# Mutations in a minibinder against a Penicillium DUF985 protein

The target was a DUF985 domain-containing protein from Penicillium.

Target sequence: MEISLEEINTRYQVPVTTAAGQVPENANTQNTIDQLKMNPHIEGGYFVETDRDKRLMVNDAGEERSRSTSIFYFITPKTPIGAFHRNASRTVHTLHHGRGIYVILVPLGPGGSFDDFRIETFVVGHDISNGERLQWIVEGGCYKASFLIPEKEEKLESSPGLLISETVVPGFDYKDHDFLAAENFKSWT

Starting binder: MEEIEEIRVRIKDPRDIARVLAGMIQILREYEEEGKKAKEAYLKIKYDPDTGSINQTFTFIFER

All structures and effects on binding described here were computed rather than measured.

## I17->M/Y47->I/F58->S

The candidate I17->M/Y47->I/F58->S was predicted to bind far more weakly than the starting binder, which remained the working design. M17 reached target L180, and I47 exchanged target K186 for A182 and a backbone hydrogen bond with W188. The small, polar S58 lost phenylalanine's contact with target I119, possibly leaving a hydrophobic gap.

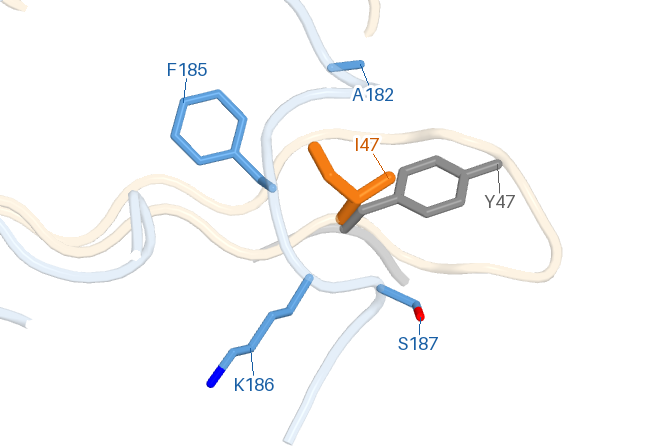
Y47->I, with the old side chain in gray, the new in orange, and target A182, F185, K186 and S187 in blue. The close-ups each come from a single predicted structure, whose polar contacts are dashed; only those that persist from model to model count as bonds in the text.

## P14->N/G23->Y/E30->F

P14->N/G23->Y/E30->F ranked lower than the working design. In the binder's helix, Y23 covered target L5, I8 and V14, where glycine had offered little. However, N14 left target A182, and F30 gave up both the salt bridge to target R11 and contact with Y12. Those losses may have outweighed the added aromatic surface.

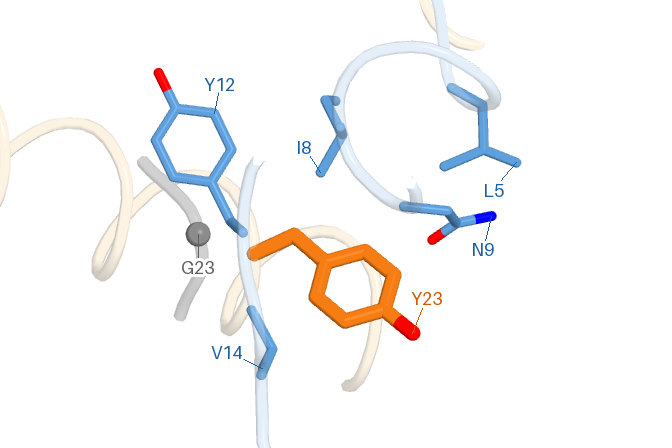
G23->Y beside target L5, I8, Y12 and V14.

## E6->T/A22->I/M24->A

E6->T/A22->I/M24->A was expected to enhance affinity and became the working design. Alanine at helix position 22 had reached only target F147, whereas isoleucine also met Y12 and I81. Filling this hydrophobic patch was a plausible source of the gain, though no candidate isolated it. T6 kept the backbone hydrogen bond to target M1, and A24 largely withdrew from target I8.

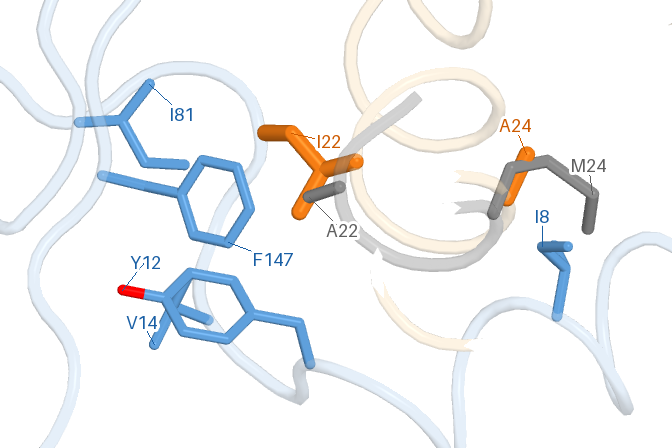
A22->I/M24->A with target I8, Y12, I81 and F147.

## I7->M/V9->Y/R29->V

I7->M/V9->Y/R29->V was expected to reduce affinity sharply and was dropped. On the binder's first strand, Y9 made fuller contact with target I3 and I8, while M7 kept target M1 but lost I3. V29 removed a positive charge near target R99, but also arginine's contact with target I101. Arginine's long aliphatic stem may have been worth the repulsion.

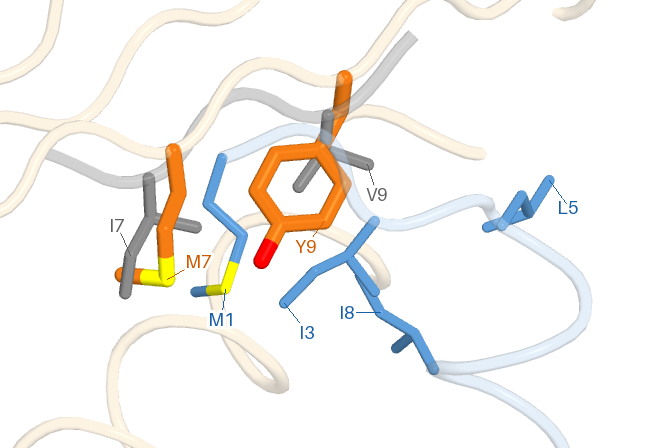
I7->M/V9->Y near target M1, I3, L5 and I8.

## R19->F/Q26->N/K46->R

R19->F/Q26->N/K46->R left predicted affinity about unchanged and was not kept. F19 lost contact with target N9, and N26 traded target R11 for a hydrogen bond to the backbone of Y12. R46 formed a salt bridge with target D116 as binder K44 lost its own, suggesting that interactions had mostly been exchanged.

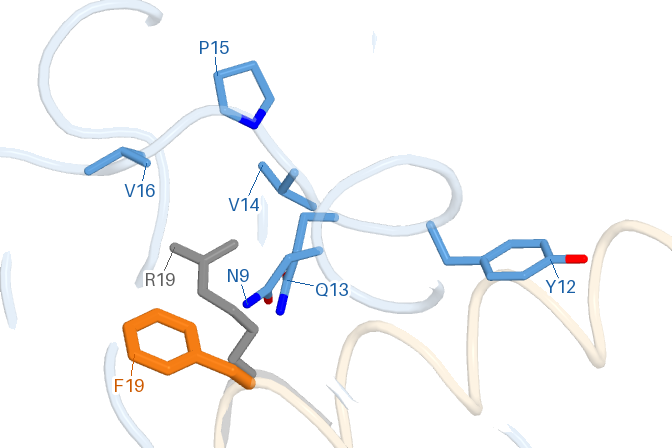
R19->F alongside target N9 and Y12 through V16.

## Q26->Y/I27->L/L28->T

With Q26->Y/I27->L/L28->T, the binder ranked far lower. Y26 spread over target Y12, V14 and P15, and L27 also moved to Y12, so both positions left target R11. T28 lost a marginal contact with target T121, from which binder I25 also separated. Crowding around Y12 may have unseated the helix.

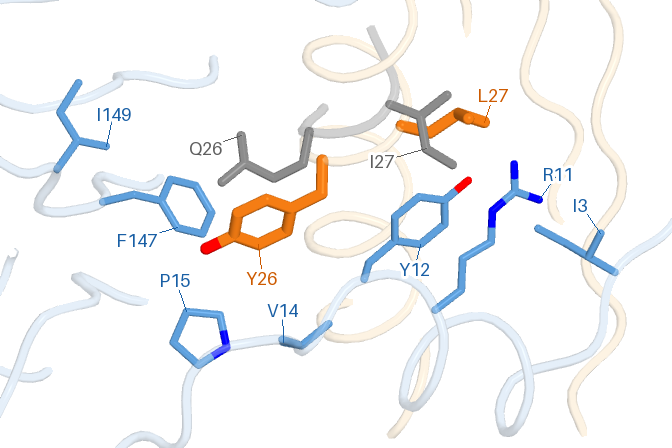
Q26->Y/I27->L among target R11, Y12, V14 and P15.

## L43->H/Y47->Q/P49->R

The mutations L43->H/Y47->Q/P49->R were expected to hurt binding. On the binder's second strand, H43 retained the backbone hydrogen bond to target F117 and contacts with F117 and I119, although a polar ring probably suited those neighbors less than leucine. Further along, Q47 lost target K186 and R49 lost target T189.

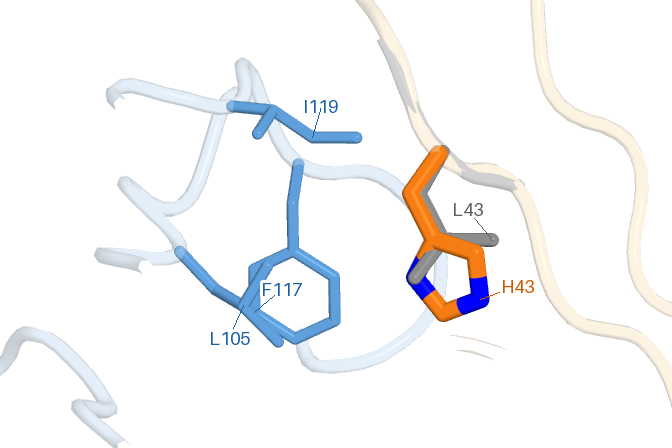
L43->H with target L105, F117 and I119.

## A18->Y/G23->P/I45->L

Much weaker binding was predicted for A18->Y/G23->P/I45->L. Each new side chain gained contact: Y18 with target A83 and F84, P23 with target I8, Y12 and V14, and L45 with target W188. These gains did not explain the result. Proline lacks a backbone amide hydrogen and may have distorted the middle of the helix.

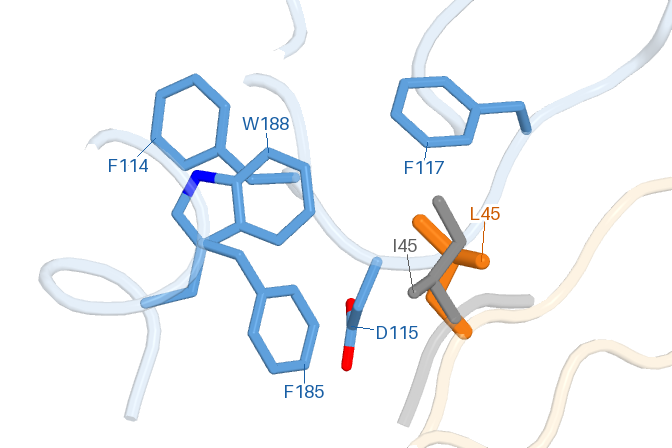
I45->L near target D115, F117, F185 and W188.

## A24->M/L28->Y/R29->V

A24->M/L28->Y/R29->V ranked far below the working design. Restoring M24 brought no firmer contact with target I8. Y28 settled against target T121 as binder I25 lost it, and V29 only grazed target I101. Both candidates carrying V29 thus fared poorly, consistent with a need for reach here, though each included other mutations.

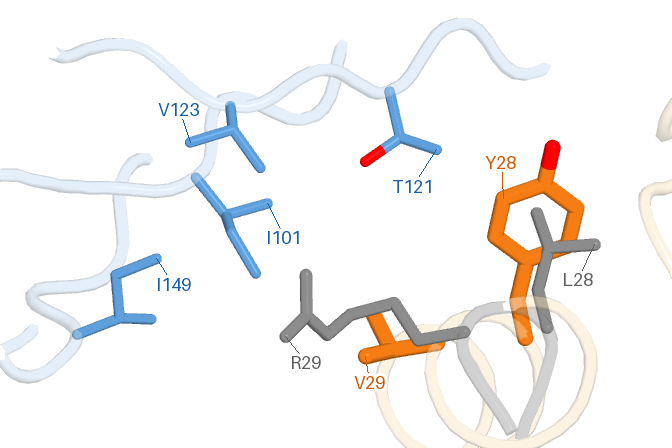
L28->Y/R29->V beside target I101, T121, V123 and I149.

## R19->L/I22->V/F58->V

R19->L/I22->V/F58->V was expected to reduce affinity. L19 shifted from target N9 to V14. V22 also met V14 and kept target F147, but lost Y12 and I81, while V58 scarcely reached target I119. Both valines probably left hydrophobic space that the larger residues had filled.

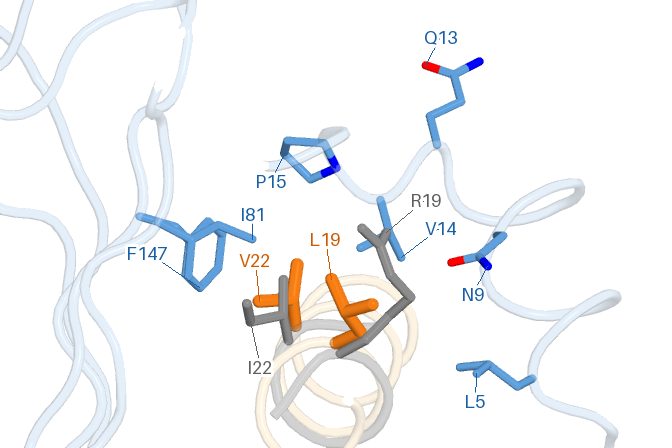
R19->L/I22->V with target N9, V14, I81 and F147.

## I7->A/G23->M/P49->A

I7->A/G23->M/P49->A was predicted to bind much more weakly. A7 lost target I3 and most of its contact with M1, and A49 no longer met target T189. M23 added contact with target I8 and Y12, but binder I22 lost Y12. Trimming the first strand's hydrophobic surface, or adding bulk at 23, could have been responsible.

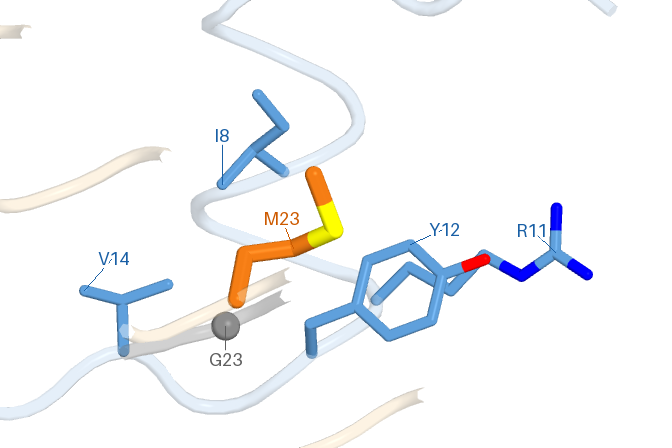
G23->M among target I8, R11, Y12 and V14.

## I27->E/I45->G/K46->I

The combination I27->E/I45->G/K46->I was expected to hurt binding greatly. This came despite E27 forming a salt bridge with target R11 and a hydrogen bond with Y12, and I46 reaching target W188. G45 kept its backbone bond to target D115 but had no side chain for F185. Its flexibility may also have loosened the second strand.

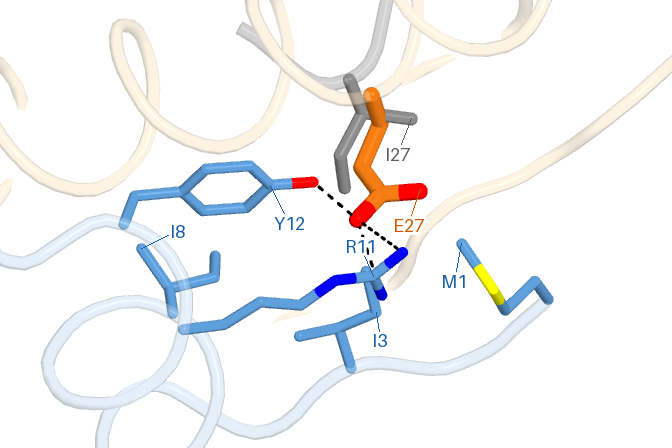
I27->E near target M1, R11 and Y12.

## I22->T/A24->L/Q26->L

A far lower rank followed I22->T/A24->L/Q26->L. Like valine earlier, T22 met target V14 and F147 without Y12 or I81, and it brought a hydroxyl into largely nonpolar surroundings, a likely cost. L24 only brushed target I119, while L26 moved from target R11 to Y12.

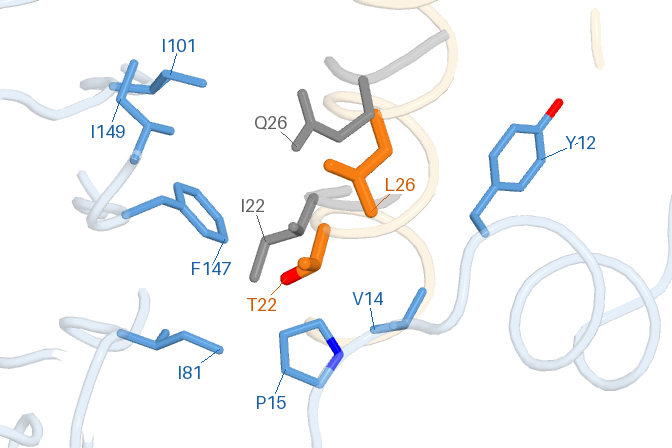
I22->T/Q26->L with target Y12, V14, I81 and F147.

## V9->I/A18->T/Q56->L

V9->I/A18->T/Q56->L was predicted to bind more tightly and became the working design. Valine had only skimmed target I3, L5 and I8, but the slightly larger I9 rested against these and S4. T18 turned a marginal contact with target F84 into a fuller one and hydrogen bonded to its backbone. Binder Q26 also gained a hydrogen bond to the backbone of target R11. Position 56 made no lasting target contact before or after, so any effect there was probably indirect. The individual contributions were not separated.

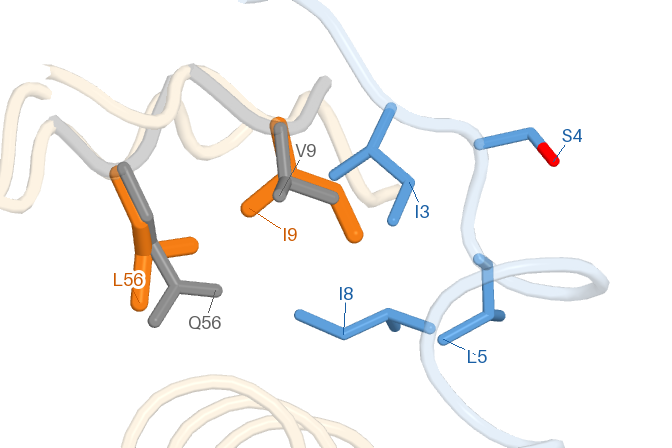
V9->I/Q56->L, shown with target I3, S4, L5 and I8.

## Q26->N/I27->F/S53->D

Q26->N/I27->F/S53->D ranked lower than the new working design. The shorter N26 moved its hydrogen bond from the backbone of target R11 to that of Y12 and lost F147. F27 exchanged target I8 and R11 for M1 and Y12, while position 53 stayed out of the interface. Binder V20 lost target I8 and binder I22 lost Y12, suggesting a less favorable seating of the helix.

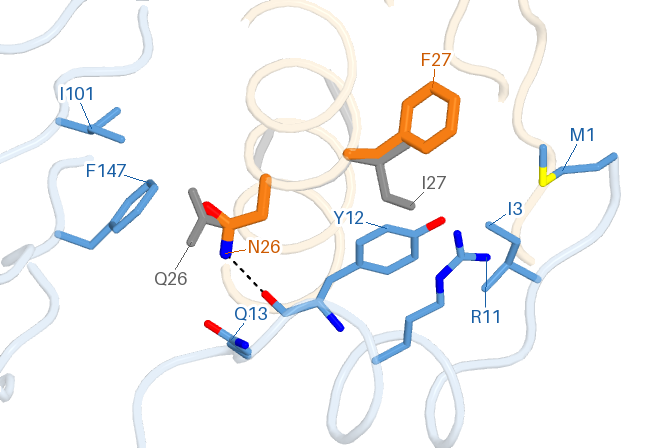
Q26->N/I27->F beside target M1, R11, Y12 and F147.

## E6->T/V9->I/A18->T/A22->I/M24->A/Q56->L

The best design combined E6->T/A22->I/M24->A with V9->I/A18->T/Q56->L. It ranked far higher than the starting binder, and its interface was predicted with confidence.

Final binder: MEEIETIRIRIKDPRDITRVLIGAIQILREYEEEGKKAKEAYLKIKYDPDTGSINLTFTFIFER

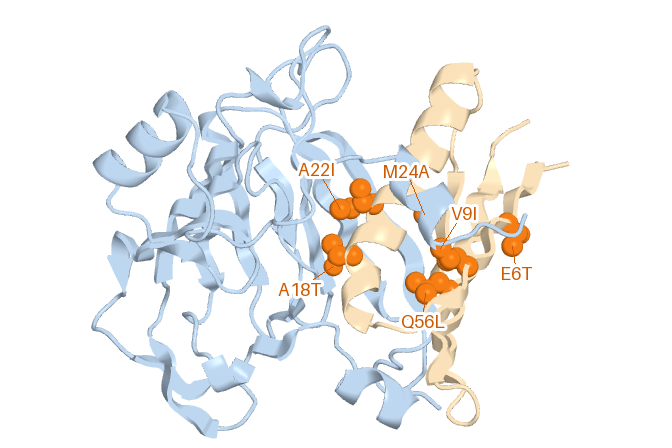
The final complex, with the target in pale blue, the binder in pale orange, and side chains that differ from the start as orange spheres.

The predictions favored a hydrophobic helix supported by backbone pairing at two sites. Binder positions 6 and 8 paired with the target's N-terminal M1 and I3, while 41, 43 and 45 paired with target I119, F117 and D115. Nonpolar side chains accompanied both sites: binder I7 and I9 against the target's N-terminal segment, L43 and F58 against target I119, and I45 and Y47 against target F185.

Along the helix, the favored pattern was a small hydrogen-bonding threonine at 18 for target F84, and isoleucine at 22 to span target Y12, I81 and F147. Binder I25 covered target V103 and T121, binder Q26, I27 and E30 engaged target R11, and the long R29 reached target I101.

The predictions disfavored candidates that shrank the hydrophobic residues at binder positions 7, 22, 45 or 58, made 43 polar, shortened R29 to valine, or replaced G23 with a bulky residue or proline. Each caution rested on mutations made in combination. New contacts often came with a lower rank when existing ones were lost, whereas both higher-ranking candidates included modest enlargements to beta-branched side chains at positions already facing the target.